A nanobody against the ATP-cone domain of NrdR

The target was the ATP-cone domain of the transcriptional repressor NrdR from Yersinia enterocolitica serotype O:8 / biotype 1B, and the binder was a nanobody of 117 residues.

Target sequence: PRVIKSDDVREPFNEEKLRRGMLKALEKRPVSSDDVETAISHIKSQLRATGEREVPTKMVGNLVMEALKRLDKVAYIRFASVYRSFEDIRE

Starting nanobody: QWQLVESGGGLVQAGGSLRLSCTASGFTVSDFTMGWYRQTAGNEREWVAFIFTIGDTLYADSVKGRFTISRDNAKNTVYLQMNSLKPEDTAVYYCAATRIFSNKVSWGQGTPVTVSS

Predicted starting complex, target first:
Amino acid sequence: PRVIKSDDVREPFNEEKLRRGMLKALEKRPVSSDDVETAISHIKSQLRATGEREVPTKMVGNLVMEALKRLDKVAYIRFASVYRSFEDIRE
Amino acid sequence: QWQLVESGGGLVQAGGSLRLSCTASGFTVSDFTMGWYRQTAGNEREWVAFIFTIGDTLYADSVKGRFTISRDNAKNTVYLQMNSLKPEDTAVYYCAATRIFSNKVSWGQGTPVTVSS
């Protein structure tokens, strides 16, 4: 699907950008690469299941936070702090 | 065994309100991303709203400002408050639960909502 950013800009969903963001949040954390790939696959599946051609960036961010929460609490806190602060400024 | 049971659907005039309920058994709603979807005959299911485990909510543009999703953990129930209903809101409404590392999305049976003009 396409992703609608807070400034109404539309761009294609970028799996590699998602992977890099998750790996950065999980840097030096005890999480296997297999678990990260499972999380990415799940996020993609959830986006497809909505049936939406376009989804807000907030949906992608919340799905990433859900995944990180299950993978590693430290990575989740890292990501949530930055993500929520960014969303608040833009919203 | 995971079950979701929707209720609260019915016939209502345009401008009216309904509250849908989705009660879960076999799992705790606060551990899952809970959502509402709706479907009209001959069309794919349309996402309506999410409530995430962290409590944030998100809405489809077509319902924003009119619908509110909420969660009552004590009753293990998710609600959809639908205000200012329009005939376009006529659909069967489905509750869904999903979570990473779960092999399935759990769906309820659906509750029909008809909004007359």
């Amino acid at each position: 699907p396409r992703v609608i950013k807070s400034d109404d800009v539309r761009e294609p969903f970028n799996e590699e950008k998602l992977r890099r963001g998750m790996l950065k949040a999980l840097e030096k954390r005890p999480v296997s690469s297999d678990d990260v790939e499972t999380a990415i696959s799940h996020i993609k599946s959830q986006l497809r299941a909505t049936g939406e051609r376009e989804v807000p960036t907030k949906m992608v961010g919340n799905l990433v936070m859900e995944a990180l929460k299950r993978l590693d609490k430290v990575a989740y806190i890292r990501f949530a702090s930055v993500y929520r602060s960014f969303e608040d400024i833009r919203e | 065994q995971w079950q979701l049971v929707e209720s609260g659907g019915g016939l209502v005039q345009a401008g009216g309100s309904l509250r849908l309920s989705c009660t879960a058994s076999g799992f705790t709603v606060s551990d899952f991303t809970m959502g509402w979807y709706r479907q009209t005959a001959g069309n794919e299911r349309e996402w309506v709203a999410f409530i995430f485990t962290i409590g944030d909510t998100l809405y489809a543009d077509s319902v924003k400002g009119r619908f509110t999703i909420s969660r009552d953990n004590a009753k293990n129930t998710v609600y959809l408050q639908m205000n200012s209903l329009k005939p376009e809101d006529t659909a069967v409404y489905y509750c869904a639960a999903t979570r990473i590392f779960s092999n399935k999305v759990s769906w309820g049976q659906g509750t029909p909502v008809t909004v007359s003009s």

The site was largely helical. It offered nonpolar surface at Met59, Leu63 and Met65, polar groups at His42, Gln46 and Asn62, and charges at Glu66, Lys69 and Arg70. Residues are numbered sequentially along each chain, not by an antibody scheme.

All structures and effects on binding were computed, so they are plausible estimates and not measurements. Each mutant was made from, and compared with, the best design so far, called the current lead.

1. Changing arginine 99 to aspartate in CDR3 brought a predicted decline in binding. Arg99 had packed against the target's Arg70, placing two positive charges close together. An acid might have been expected to turn repulsion into attraction, but the mutant could not be placed on the target with confidence, so no new contacts could explain the result. The starting design remained the current lead.

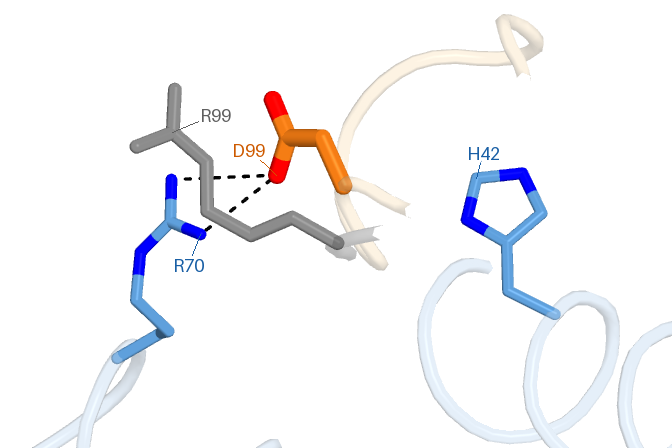
Arginine 99 to aspartate, with the old side chain in gray, the new one in orange and the target's His42 and Arg70 in blue. Throughout, dashed lines are the polar contacts of just the one model drawn; the discussion ignores those that don't recur across predictions.

2. When the binder carried phenylalanine 52 to arginine, threonine 98 to leucine and phenylalanine 101 to lysine, its predicted affinity fell. Phe52 in CDR2 had rested on the target's Asn62, Leu63 and Glu66. In CDR3, Phe101 had lain against the target's Asp35, Thr38 and Leu71, while Thr98 only grazed His42 and Gln46. Exchanging two aromatic rings for flexible cations plausibly cost packing, but no reliable pose emerged and no single replacement could be blamed. None was kept.

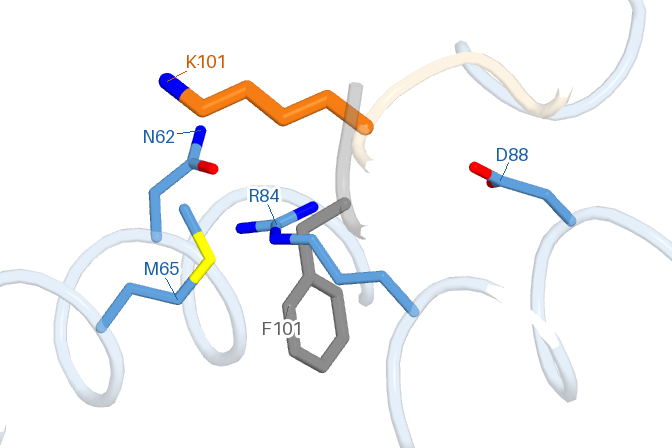
Phenylalanine 101 to lysine, with the old binder laid onto the new pose, beside the target's Asn62, Met65, Arg84 and Asp88.

3. With isoleucine 54 to arginine in CDR2, affinity was predicted to decrease. Ile54 had made a hydrophobic contact with the target's Met65, for which a charged guanidinium group was probably a poor substitute. The mutant's own placement was uncertain, and isoleucine stayed.

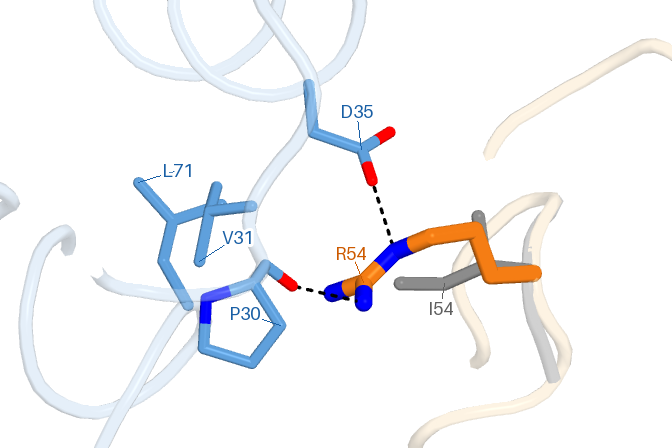
Isoleucine 54 to arginine, with the old binder laid onto the new pose, beside the target's Pro30, Val31, Asp35 and Leu71.

4. The mutant combining threonine 53 to serine, aspartate 56 to asparagine and isoleucine 100 to valine was predicted to engage the target more strongly. In CDR2, Ser53 kept the backbone and side-chain hydrogen bonds to the target's Glu66 but gave up one to Lys69. Asn56 formed a hydrogen bond to the target's Asn62, which aspartate had scarcely reached, perhaps because an amide can donate as well as accept. In CDR3, Val100 stayed on the target's Ala67 and traded Ala39, His42 and Arg70 for Gln46, while the binder's Phe101 gained a backbone hydrogen bond to His42. The credit could not be divided, and all three replacements were carried forward.

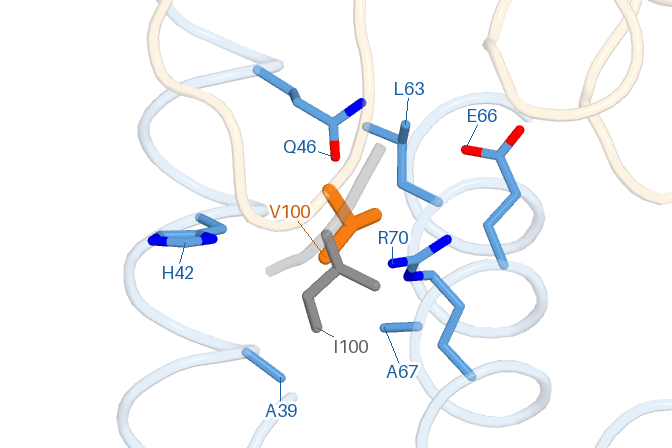
Isoleucine 100 to valine, among target residues including Ala39, His42, Gln46, Ala67 and Arg70.

5. With leucine 58 to tryptophan and serine 102 to asparagine, the modelled complex was far less tight than that of the current lead. Leu58 in CDR2 had fitted against the target's Lys58 and Met59, whereas Ser102 in CDR3 only brushed His42. The indole may have been too bulky for the space leucine occupied, although two changes and no dependable pose left this conjectural. Both were discarded.

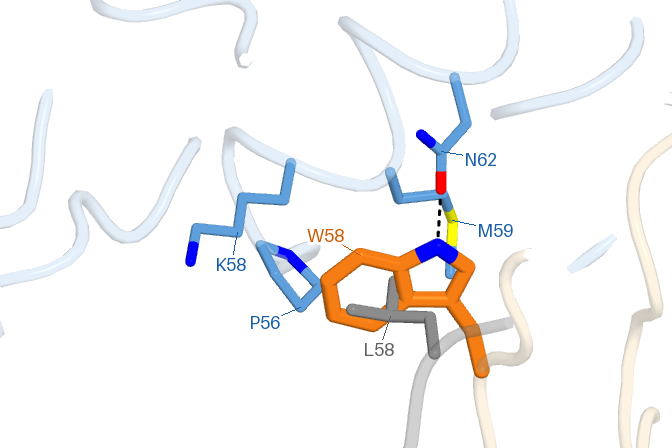
Leucine 58 to tryptophan, beside the target's Pro56, Lys58, Met59 and Asn62.

6. As for phenylalanine 50 to isoleucine in CDR2, this mutant was predicted to bind slightly more tightly. The ring and the branched chain both packed against the target's Met59, a suitable partner for either nonpolar group, so the contacts did not explain the small gain. Ile50 entered the current lead.

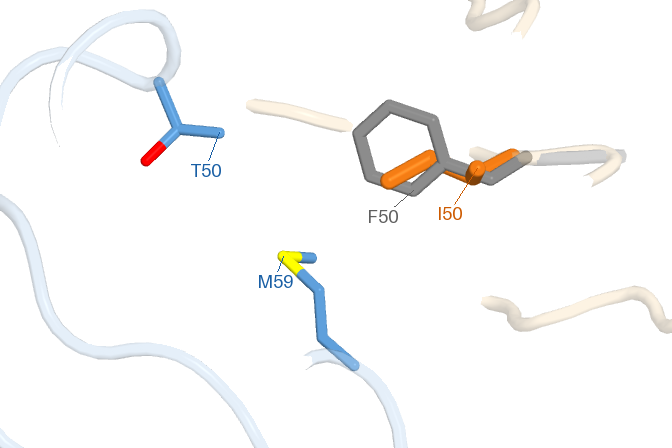
Phenylalanine 50 to isoleucine, beside the target's Thr50 and Met59.

7. Introducing phenylalanine 52 to tyrosine gave a predicted improvement in binding. The ring still lay on the target's Asn62, Leu63 and Glu66, though no longer on Met59. Elsewhere, the binder's Val100 gained the target's Arg70, and Phe101 lost its packing against His42. A hydroxylated ring may have suited this partly polar patch better, but no new hydrogen bond appeared. Tyr52 was retained.

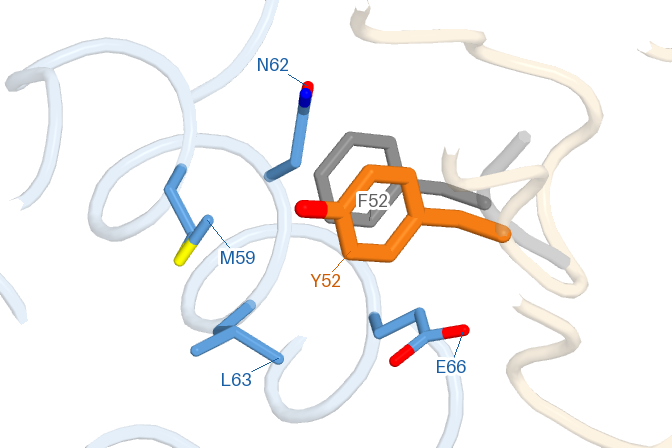
Phenylalanine 52 to tyrosine, against the target's Met59, Asn62, Leu63 and Glu66.

8. When the binder carried isoleucine 50 to phenylalanine and threonine 98 to serine, its computed affinity held about steady. Ile50 by then only skimmed the target's Met59, and phenylalanine restored the packing. Ser98 hydrogen-bonded to the target's Gln46, against which threonine had simply rested. The binder's Asn103 also gained a hydrogen bond to the target's Ser45, and Arg99 was no longer close to the target's Arg70. These apparently useful changes brought no net benefit, and the current lead stood.

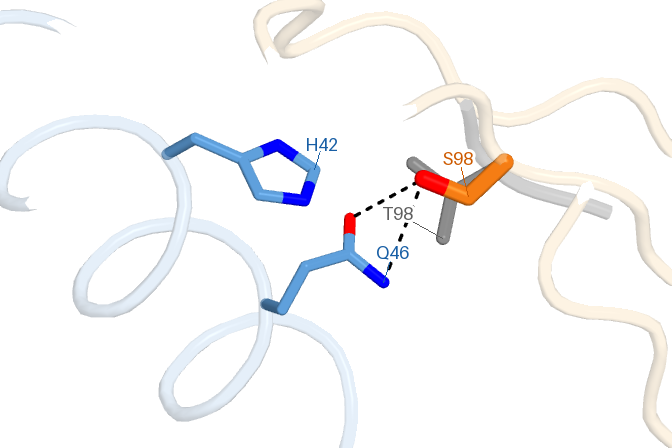
Threonine 98 to serine, beside the target's His42 and Gln46.

9. With threonine 33 to arginine, isoleucine 54 to threonine and serine 102 to proline, affinity was expected to stay roughly where it was. In CDR1, Arg33 replaced a hydrogen bond to the target's Glu66 with a salt bridge and also bonded to Gln46. Thr54 kept the target's Met65 but exchanged Glu66 and Lys69 for Tyr76. Pro102, which has no amide hydrogen, lost the backbone hydrogen bond that serine had been making to the target's His42. Gains and losses may have cancelled, and none of the three was adopted.

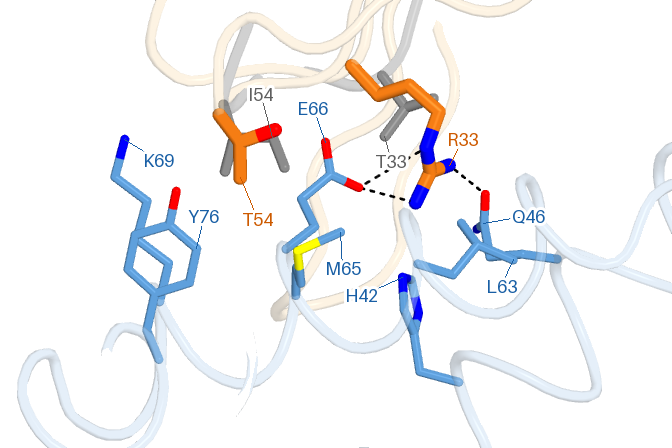
Isoleucine 54 to threonine and threonine 33 to arginine, among target residues including Gln46, Met65, Glu66, Lys69 and Tyr76.

10. For the mutant with arginine 99 to proline and valine 100 to leucine, predicted engagement remained much the same. Pro99 removed the positive charge beside the target's Arg70 but made only glancing contact with His42. Leu100 kept valine's contacts with the target's Glu66 and Arg70 and lost Ala67. Even with an added hydrogen bond from the binder's Asn56 to the target's Arg84, the pair offered no advantage and was set aside.

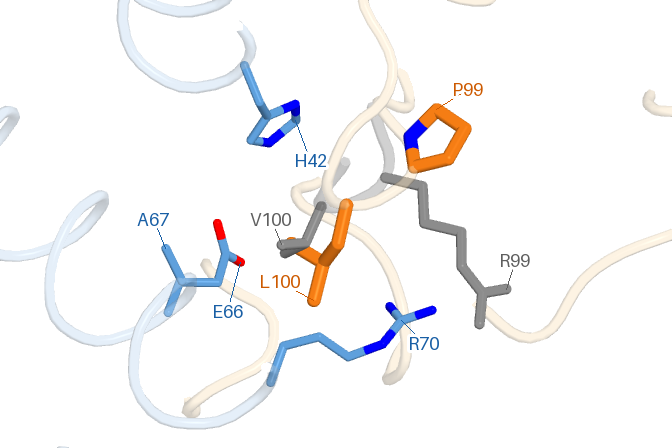
Valine 100 to leucine and arginine 99 to proline, beside the target's His42, Glu66, Ala67 and Arg70.

11. The mutant with asparagine 56 to serine formed a far weaker predicted complex than the current lead. Serine still hydrogen-bonded to the target's Asn62, but the nanobody shifted. Its framework residue Trp47 left the target's Pro56 and Met59, while its Ile54 found new contacts at Asn62 and Arg84. The shorter side chain may have kept its bond only at the expense of packing elsewhere. Asn56 stayed.

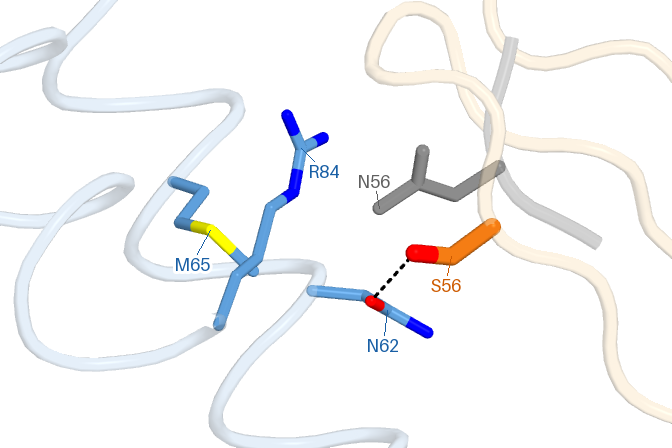
Asparagine 56 to serine, beside the target's Asn62, Met65 and Arg84.

12. In the case of threonine 98 to serine with arginine 99 to asparagine, the binder was predicted to hold the target slightly more tightly. Ser98 rested on the target's Gln46 as threonine had, and Asn99 made no lasting contact. The binder's Thr33 gained a hydrogen bond to Gln46, while its Val100 and Phe101 lost some packing. Removing the charge near the target's Arg70 may have helped, but could not be the whole explanation, since aspartate and proline had also removed it without benefit. Both replacements were carried forward.

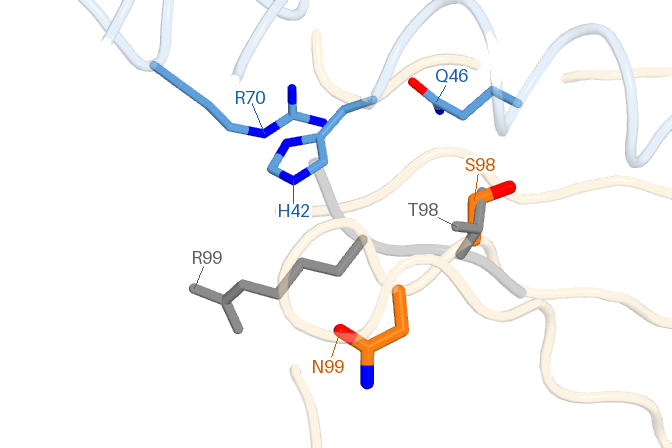
Threonine 98 to serine and arginine 99 to asparagine, beside the target's His42, Gln46 and Arg70.

13. Changing isoleucine 50 to phenylalanine, this time alone, produced a predicted improvement in binding. Where isoleucine had hardly reached the target's Met59, the larger ring covered both Met59 and Thr50. Phenylalanine had been slightly inferior in mutant 6 and part of a neutral pair in mutant 8, so its value apparently depended on the rest of the interface. This mutant became the current lead.

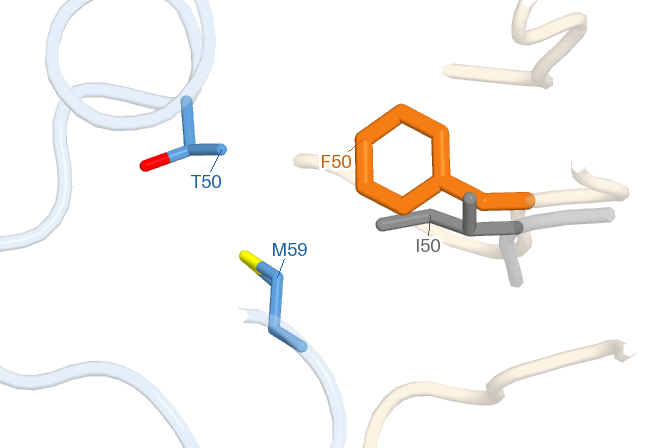
Isoleucine 50 to phenylalanine, beside the target's Thr50 and Met59.

14. When the binder carried isoleucine 54 to glycine and leucine 58 to methionine, its predicted affinity fell sharply. Ile54 had been lying against the target's Met65, Lys69 and Tyr76, and Leu58 against the target's Lys58 and Met59. Glycine removed one side chain and methionine made the other more flexible, which probably loosened CDR2, although there was no trustworthy pose to confirm it. Neither was kept.

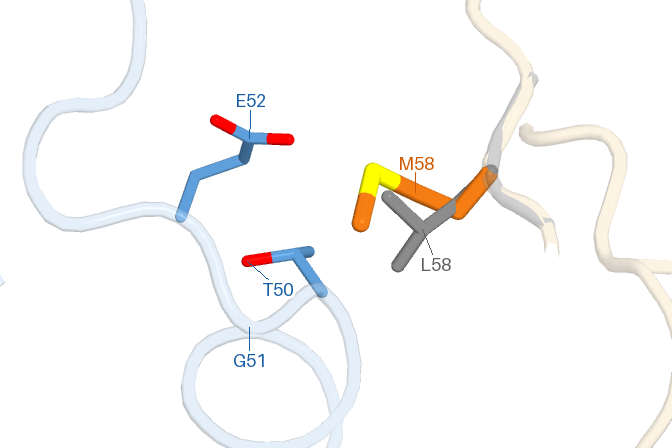
Leucine 58 to methionine, with the old binder laid onto the new pose, beside the target's Thr50, Gly51 and Glu52.

15. With serine 30 to aspartate, threonine 33 to arginine and tyrosine 52 to phenylalanine, affinity was predicted to decrease greatly. Position 30 in CDR1 had no persistent contact before or after. Arg33 kept a hydrogen bond to the target's Gln46 but lost threonine's bonds to Glu66, and formed no salt bridge as it had in mutant 9. Phe52 covered the same patch as tyrosine, plus the target's Met59, while the binder's Trp47 and Phe50 lost Met59 and Thr50 respectively. The lost bonds and packing were plausible causes, but the replacements could not be judged separately, and all were rejected.

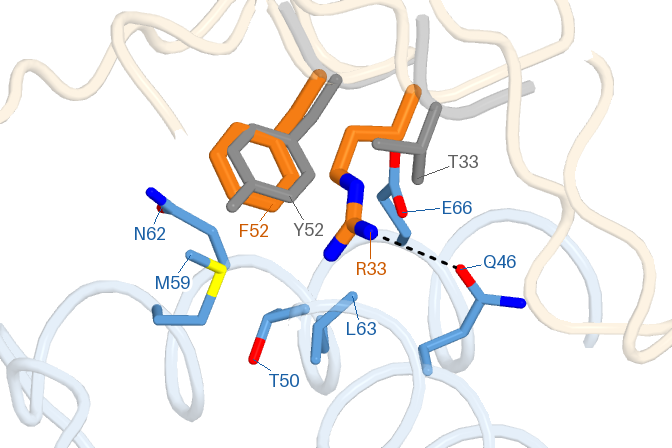
Tyrosine 52 to phenylalanine and threonine 33 to arginine, among the target's Gln46, Thr50, Met59, Asn62, Leu63 and Glu66.

The best design was mutant 13, which differed from the start by Tyr52, Ser53, Asn56, Ser98, Asn99 and Val100. It was predicted to bind far better than the starting nanobody, and its interface was modelled with moderate confidence.

Final nanobody: QWQLVESGGGLVQAGGSLRLSCTASGFTVSDFTMGWYRQTAGNEREWVAFIYSIGNTLYADSVKGRFTISRDNAKNTVYLQMNSLKPEDTAVYYCAASNVFSNKVSWGQGTPVTVSS

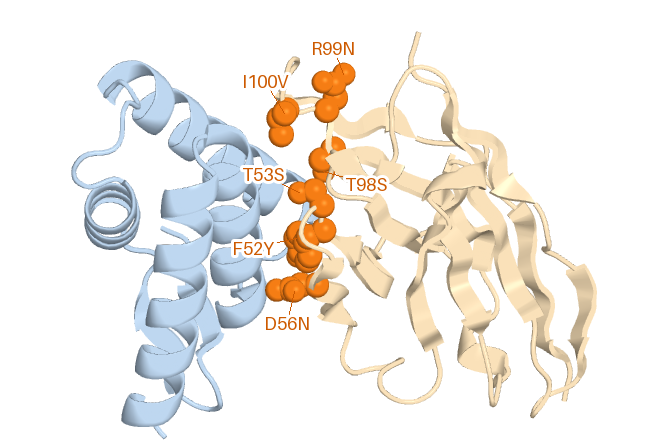
The whole final complex, with the target in pale blue, the binder in pale orange and the side chains that differ from the start as orange spheres.

The predictions favored a binder that covered the target's two exposed methionines with nonpolar side chains: Trp47, Phe50 and Leu58 around Met59, and Ile54 on Met65. They preferred tyrosine to phenylalanine at binder position 52, and asparagine at 56 to pair with the target's Asn62. Small hydroxyl residues at 33 and 53 supplied hydrogen bonds to the target's Glu66. In CDR3, the favored combination was a small polar residue at 98, a neutral amide at 99 and an aliphatic residue at 100, with Asn103 bonding to the target's His42 and Ser45.

The predictions disfavored aspartate at 99, arginine at 54 and especially serine at 56, each tested alone. They also went against combinations that put cations at 52 and 101, stripped the side chain from 54 or replaced Leu58. Adding a charge or a hydrogen bond was no guarantee of a predicted gain, and the surrounding packing appeared to matter at least as much.